Client: The target is a bacterial addiction module antidote protein of the HigA family.

Target sequence: MPIHPGETLHEDFMAPLGLSANQLAQMLEVPQNRVSEIVRGRRSVSADTALRLERAFGVSAQFWLNLQQQYDLILARRHAKGLKRIKPIAA

Starting nanobody: QVQLVESGGALVQPGGSLRLSCAASGFTSSINSMRWYRQAPGKEREWVAGIFLKYNDKSYEDSVKGRFTISRDDARNTVYLQMNSLKPEDTAVYYCAAGNTGVMPSEKGVDYWGQGTQVTVSS

Computed backbone of the complex, before any changes:
């Protein structure tokens, strides 16, 4: 259900511009598998990648990191165990 | 095709406020971003503010942060630029622009341009 930032990268940036994962990786100066794994939803957008995307596309590094954080949080909530056992401090 | 029509440009004193409107019409379902650019006499056109519509993500050029606010009214297919604390250096023709991509601030992400509306800030 949660949208991985790689889907955003592919659908809203790469596809409309006709950019392949290999072409973008060359433009970002990163290994080809980094972009392809992000697009497939298998790799997180790191701060380094977010800064490179900002340089290439203009949309801020913070935008990319916010998307990644939202995705990570949704998945963590789904798979979390033991959260209910943690008692609030200073209720 | 998409048409963009700006309105709201006027002569205003320093410290004043204006609200610009940009109404979009036509085949607007492909639009993913709406932007404001401006061009002062003798200068290159520069990005002012933009909104990445799918994510409601707003961004601003540094010199207008805190003074300008971009907003949208989806029912009217309209985007606004609220400009407060206006300065003489804000004098320019303001252009509304739309793009099918999220690429901003670069004009390479622009697919449609409005005709522009003049804002003049002068005593």
């Amino acid at each position: 259900m949660p949208i991985h930032p790689g889907e955003t990268l592919h659908e809203d940036f790469m596809a409309p511009l006709g950019l392949s994962a290999n072409q973008l990786a060359q433009m970002l100066e990163v290994p080809q598998n980094r972009v392809s794994e992000i697009v497939r939803g298998r790799r997180s957008v790191s701060a380094d990648t977010a800064l490179r995307l900002e340089r290439a596309f203009g949309v801020s590094a913070q935008f990319w990191l916010n998307l990644q954080q939202q995705y990570d949080l949704i998945l963590a909530r789904r798979h979390a165990k033991g959260l209910k056992r943690i008692k609030p401090i200073a209720a | 095709q998409v048409q963009l029509v700006e309105s709201g440009g006027a002569l205003v004193q320093p410290g004043g406020s204006l609200r610009l409107s940009c109404a979009a019409s036509g085949f607007t379902s492909s639009i993913n971003s709406m932007r404001w650019y401006r061009q002062a006499p003798g200068k290159e056109r520069e990005w002012v503010a933009g909104i990445f519509l799918k994510y409601n993500d707003k961004s601003y050029e540094d010199s207008v942060k805190g003074r300008f606010t971009i907003s949208r009214d989806d029912a009217r297919n309209t985007v606004y630029l609220q400009m407060n604390s206006l300065k003489p250096e804000d004098t320019a023709v303001y252009y509304c622009a739309a793009g099918n991509t999220g690429v901003m601030p670069s004009e390479k992400g622009v697919d449609y341009w409005g005709q522009g509306t003049q804002v003049t800030v002068s005593s």

Consultant: Every structure and binding outcome here is computed rather than measured.

Client: Numbering straight along each chain, what does the binder swap D57Y in CDR2 do?

Consultant: Predicted affinity rises sharply. The aspartate rests only against target F63. Tyrosine keeps that contact, reaches target V59 and hydrogen-bonds to the backbone of target S60. A ring with a polar tip probably suits this largely nonpolar patch better than a short, charged side chain. This mutant becomes the reference, the design that new swaps are made on and compared with.

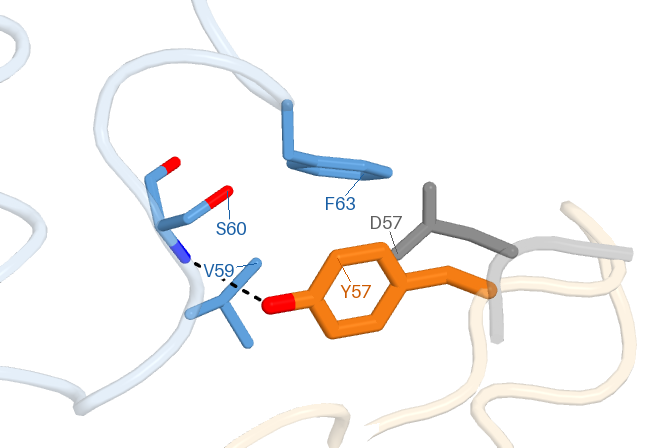
D57Y beside target V59, S60 and F63, with the old side chain gray, the new one orange and target residues blue. The close-ups each come from a single predicted structure, whose polar contacts are dashed; a bond that most other predictions lack is treated as absent in the text.

Client: What about Y55W, in the same loop?

Consultant: Predicted binding is weaker, so Y55 stays. The tyrosine lies against T8, F63 and L67 on the target's helices and hydrogen-bonds to T8. Tryptophan covers the same residues but loses the hydrogen bond, which may account for the cost.

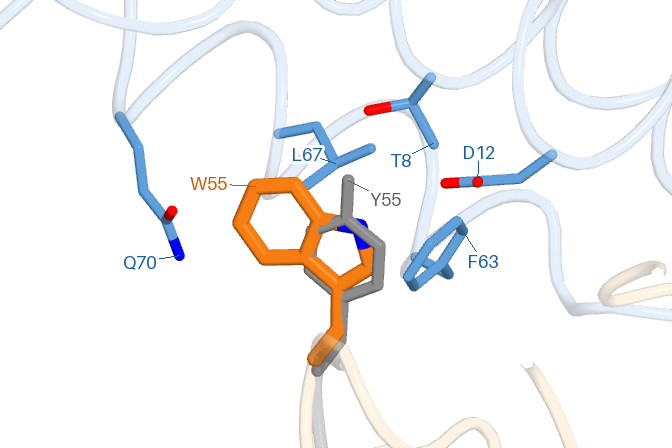
Y55W with target T8, F63 and L67.

Client: How does N32L+T101N, in CDR1 and CDR3, fare?

Consultant: It is expected to be a stronger binder and becomes the reference. At binder position 32, a hydrogen bond to target D12 gives way to leucine packing against it. At 101, asparagine still touches target P16 but lacks threonine's hydrogen bond to the D12 backbone. These contacts don't explain the gain, and neither swap can be credited alone.

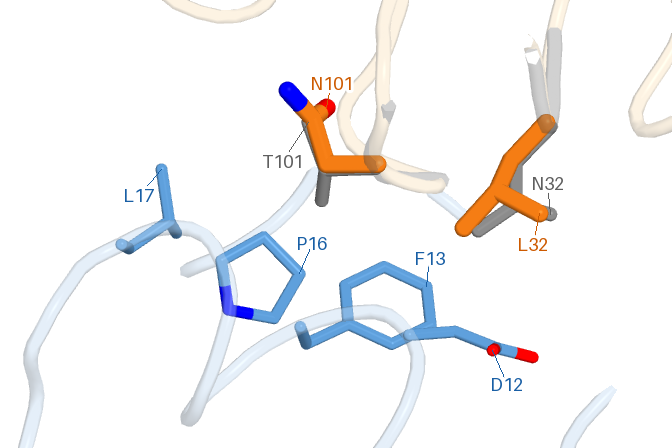
N32L+T101N near target D12, F13, P16 and L17.

Client: And Y57V+V103T, in CDR2 and CDR3?

Consultant: Predicted affinity falls steeply, and the binder cannot be placed reliably. In the reference, binder Y57 meets target V59, S60 and F63, while binder V103 sits against target F13 and F57. The swaps shorten the first side chain and add a hydroxyl to the second, where it faces aromatic rings. Either could be responsible, and neither is kept.

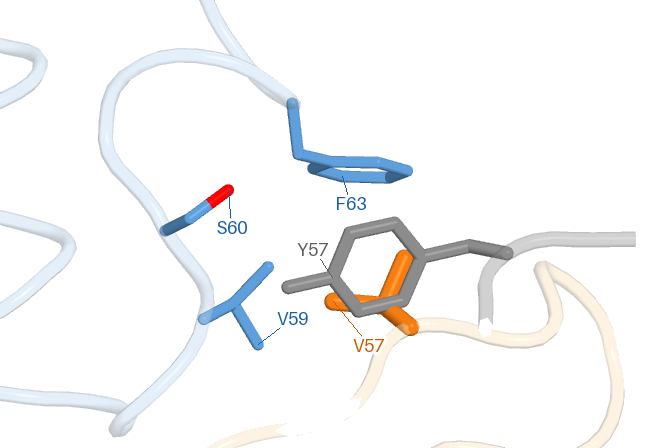
Y57V with target V59, S60 and F63.

Client: What happens with Y55M?

Consultant: This mutant is expected to be a much weaker binder, with no dependable bound arrangement. Methionine is hydrophobic, but has neither a flat ring to lay against target F63 and L67 nor a hydroxyl for target T8. Hydrophobicity alone seems insufficient here.

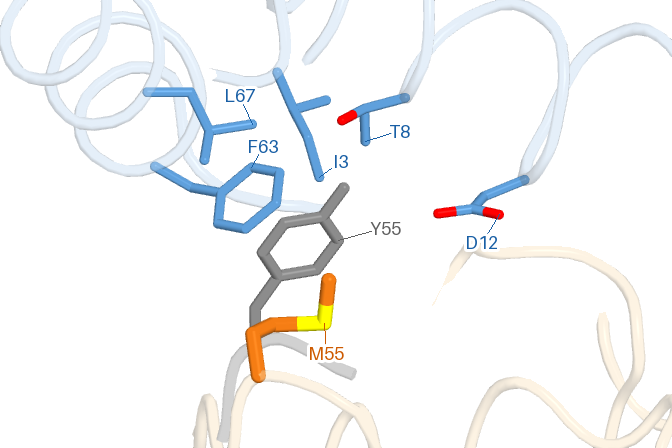
Y55M laid onto the reference's pose, near target T8, F63 and L67.

Client: What does L32Y+Y55T give?

Consultant: Predicted binding is far weaker, and the binder's position is uncertain. Threonine has a hydroxyl, but is probably too short to span target T8, F63 and L67 as binder Y55 does. Tyrosine at binder position 32 also adds bulk beside target D12, so the loss can't be assigned to one swap.

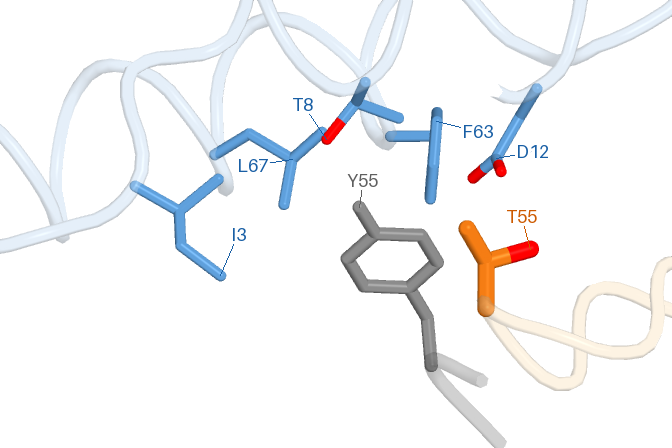
Y55T among target T8, D12, F63 and L67.

Client: How about M104G in CDR3?

Consultant: Predicted affinity falls a long way, leaving no trustworthy model of the complex. In the reference, the backbone of binder M104 hydrogen-bonds to the backbone of target F57 and V59. Glycine could in principle do the same, but removing the side chain makes a loop more flexible and may stop it holding that shape.

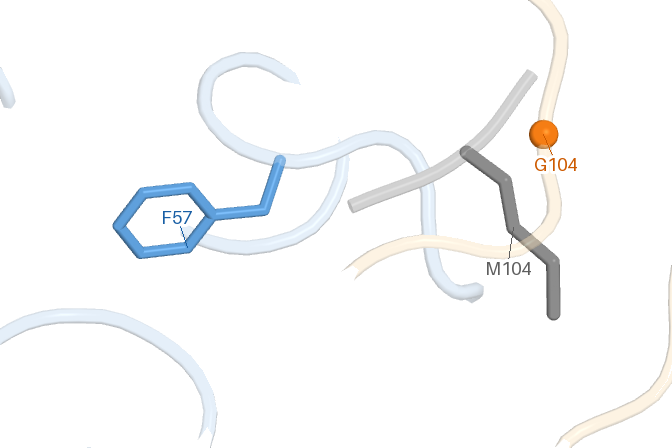
M104G overlaid on the reference's pose, beside target F57.

Client: And its neighbour, P105T?

Consultant: Predicted binding is stronger, making this the new reference. Proline sits against target G58, whereas threonine only grazes target F57 and G58. The added packing appears elsewhere: binder Y57 against target S60, and binder M104 against target G58. Removing proline's backbone constraint may let the binder settle more closely onto this target loop.

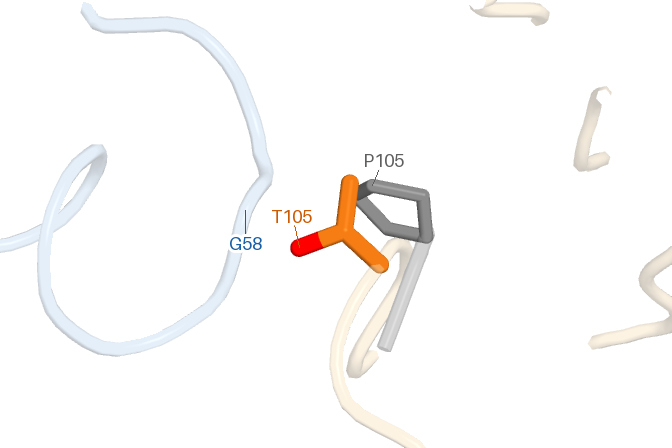
P105T next to target G58.

Client: What comes of L32Y+Y55F?

Consultant: There is a large fall in predicted affinity, and no reliable pose. Phenylalanine keeps the ring of binder Y55 but lacks its hydroxyl for bonding to target T8. It is tempting to blame that alone, but L32Y also puts a larger residue against target D12, and this mutant doesn't separate the effects.

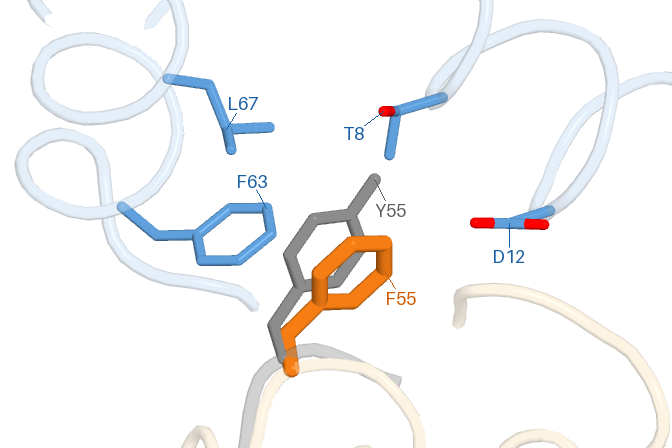
Y55F laid onto the reference's pose, with target T8, D12, F63 and L67.

Client: What about N101W+G102L in CDR3?

Consultant: The mutant is expected to be a far weaker binder, and how it would sit is unclear. In the reference, binder N101 touches target P16, and binder G102 makes a backbone-to-backbone hydrogen bond with target D12. Glycine permits a close approach that leucine might block, though the bulky tryptophan could interfere too.

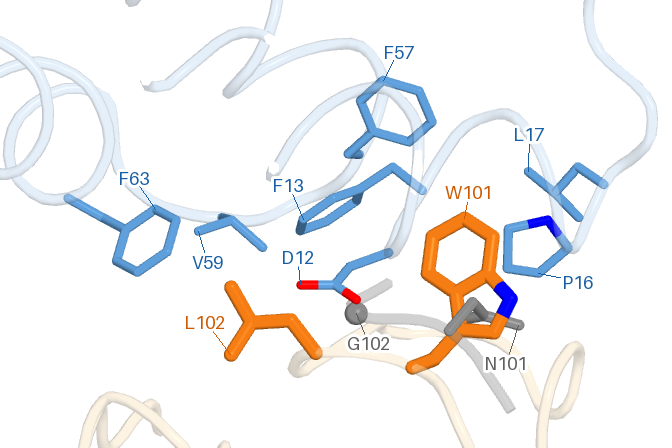
N101W+G102L with target D12, F13, P16 and L17.

Client: How does F52H in CDR2 compare?

Consultant: Predicted binding is much weaker. Binder F52 nestles among target T8, D12, F13 and F63, while histidine merely brushes D12. Binder V103 also loses its contact with target F13. The smaller, more polar ring probably fills this aromatic site poorly, with effects that reach CDR3.

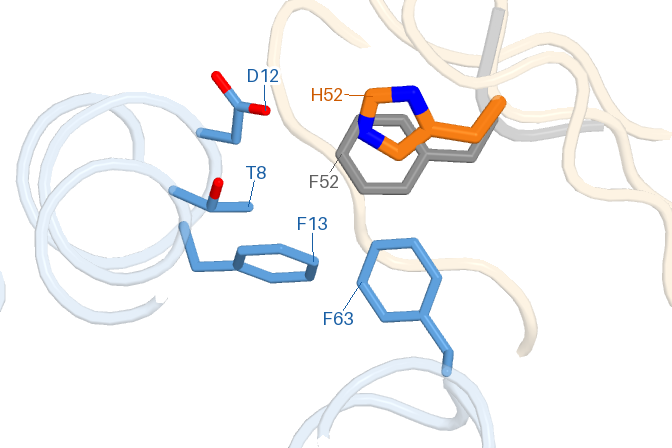
F52H among target T8, D12, F13 and F63.

Client: And V103W+M104L?

Consultant: Predicted affinity falls. At binder position 103, tryptophan keeps the contact with target F57 but trades target F13 for L17. At 104, leucine only skims target F57 and V59, without methionine's backbone hydrogen bond to F57 or its packing against G58. The changed shapes may unseat this stretch of CDR3, though each swap's share is unknown.

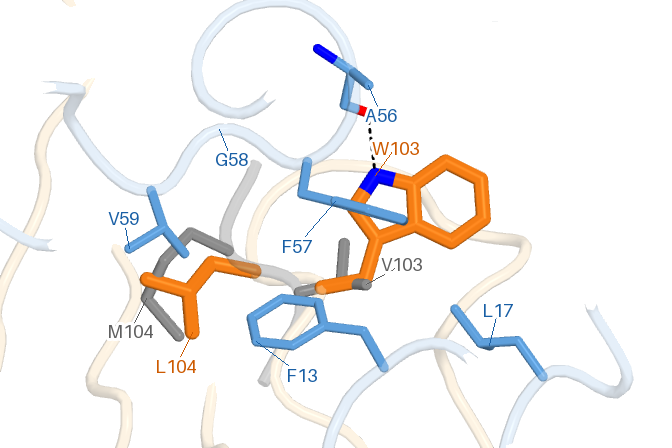
V103W+M104L near target F13, L17, F57, G58 and V59.

Client: What does Y55D do?

Consultant: It makes predicted binding far weaker. The binder adopts a different pose, in which aspartate touches target V59 and F63 and hydrogen-bonds to target S60, backbone included. Tyrosine's contacts with target T8 and L67 are gone. New hydrogen bonds in a rearranged complex apparently don't compensate for the ring's original fit.

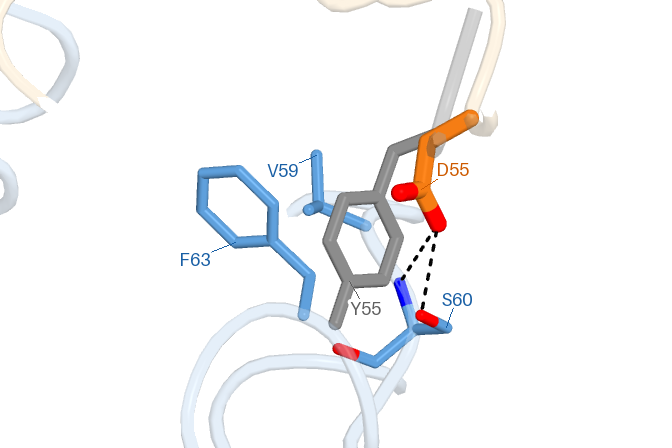
Y55D with target V59, S60 and F63, the old binder laid onto the new pose.

Client: What about the binder swap Y57I?

Consultant: Predicted affinity falls sharply, and the pose changes here too. Isoleucine retains contact with target F63 but loses tyrosine's packing against target V59 and S60, along with the hydrogen bond to the S60 backbone. This suggests that tyrosine's reach and polar tip matter beyond simply providing a nonpolar surface.

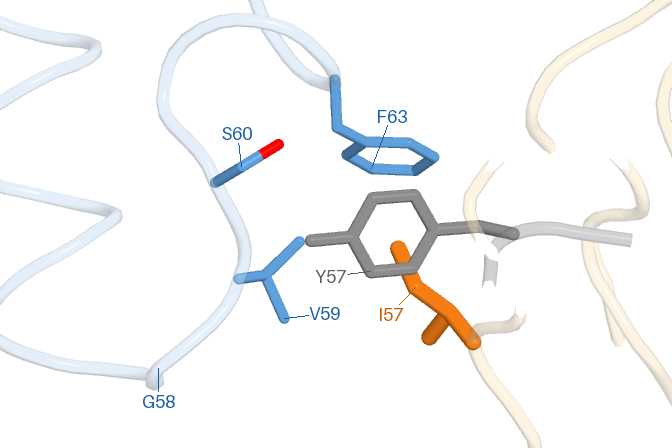
Y57I beside target G58, V59, S60 and F63.

Client: How does V103L fare?

Consultant: It is expected to be a weaker binder. Leucine keeps valine's contacts with target F13 and F57 and adds L17. However, binder M104 loses its backbone hydrogen bond to target F57 and its contact with G58, and binder Y57 no longer packs against target S60. The longer side chain may gain its local contact by pushing other residues out of place.

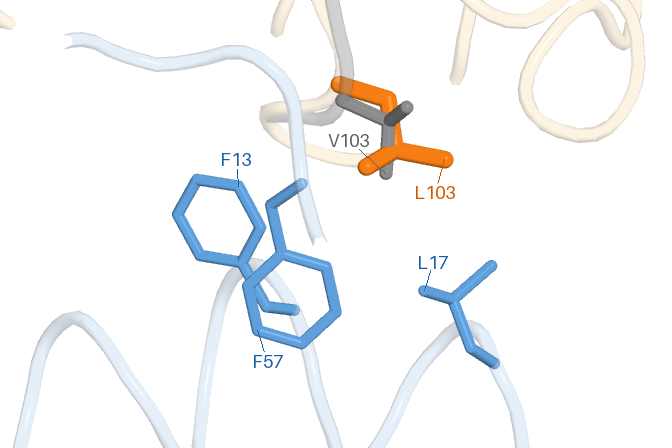
V103L with target F13, L17 and F57.

Client: What is the effect of Y55G+N100Q, in CDR2 and CDR3?

Consultant: A much weaker binder is expected, and the model cannot settle where it sits. Glycine removes both the ring that binder Y55 lays against target T8, F63 and L67 and the hydroxyl that bonds to T8. Binder N100 makes only glancing contact with target P16 in the reference, so losing the tyrosine is the likelier cause, though the longer glutamine may contribute.

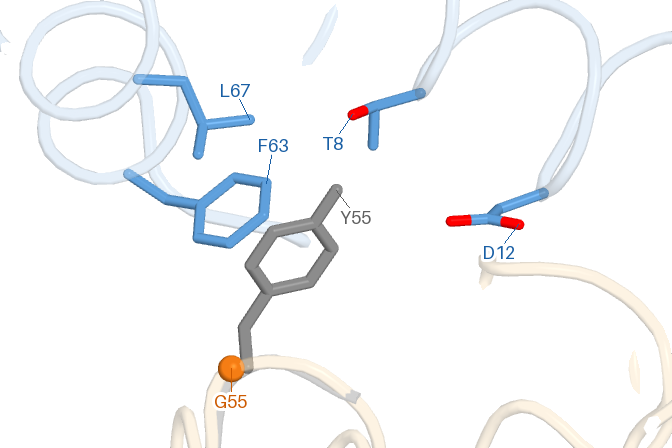
Y55G laid onto the reference's pose, with target T8, D12, F63 and L67.

Client: And M104L by itself?

Consultant: Predicted binding is weaker. Leucine still meets target V59, but the backbone hydrogen bond to target F57 and the G58 contact disappear, as does the packing of binder Y57 against target S60. Methionine's flexible, unbranched chain may let the backbones pair in a way that branched leucine doesn't.

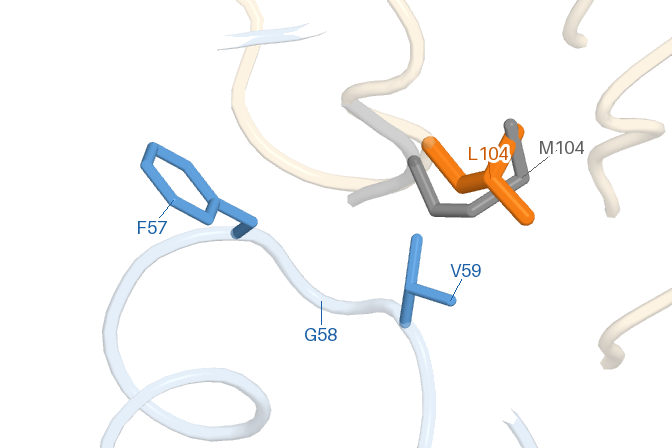
M104L next to target F57, G58 and V59.

Client: What happens with M104W?

Consultant: Predicted affinity falls steeply. Like leucine, tryptophan keeps target V59 but gives up the F57 hydrogen bond and G58 contact, and binder Y57 again loses packing against target S60. A new hydrogen bond from binder Y55 to target D12 doesn't offset this. The large, rigid ring is probably harder still to accommodate, although the contacts alone don't explain the bigger drop.

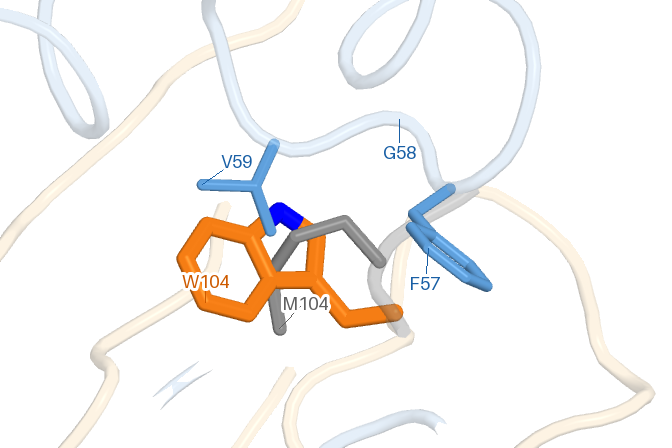
M104W next to target F57, G58 and V59.

Client: Which design ranks highest overall?

Consultant: The reference carrying N32L+D57Y+T101N+P105T. It is expected to be a much stronger binder than the start, and its interface is modelled with confidence.

Its sequence: QVQLVESGGALVQPGGSLRLSCAASGFTSSILSMRWYRQAPGKEREWVAGIFLKYNYKSYEDSVKGRFTISRDDARNTVYLQMNSLKPEDTAVYYCAAGNNGVMTSEKGVDYWGQGTQVTVSS

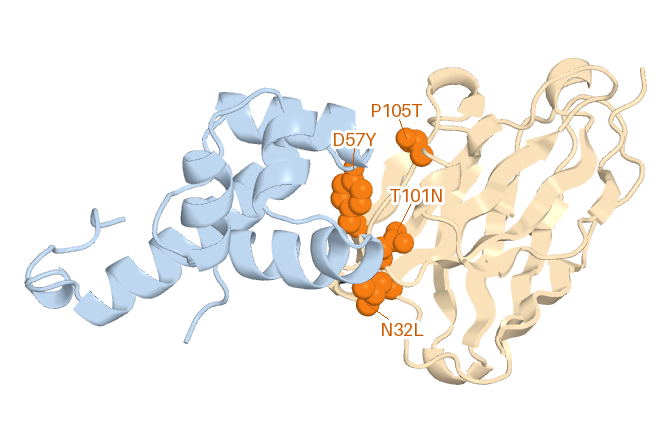
The whole final complex, with the target pale blue, the binder pale orange and the side chains of N32L+D57Y+T101N+P105T as orange spheres.

Client: What does this target want from a binder?

Consultant: The predictions favor aromatic CDR2 residues gathered around target F63. That means phenylalanine at binder position 52 and tyrosines at 55 and 57, which combine ring packing with hydrogen bonds to target T8 and the S60 backbone, respectively. Binder K54 forms a salt bridge with target D12, though no swap tests its value.

In CDR3, they favor a close backbone fit: binder G102 bonded to target D12, a compact V103 against target F13 and F57, and a flexible M104 pairing with the backbone of target F57. Threonine is preferred to proline at binder position 105, and binder L32 and N101 are favored as a pair.

They disfavor replacing the CDR2 rings, even with other aromatics at 52 or 55, as well as enlarging 103 or putting glycine, leucine or tryptophan at 104. An added contact is a poor trade in these models when it disturbs the fit along target F57 to S60.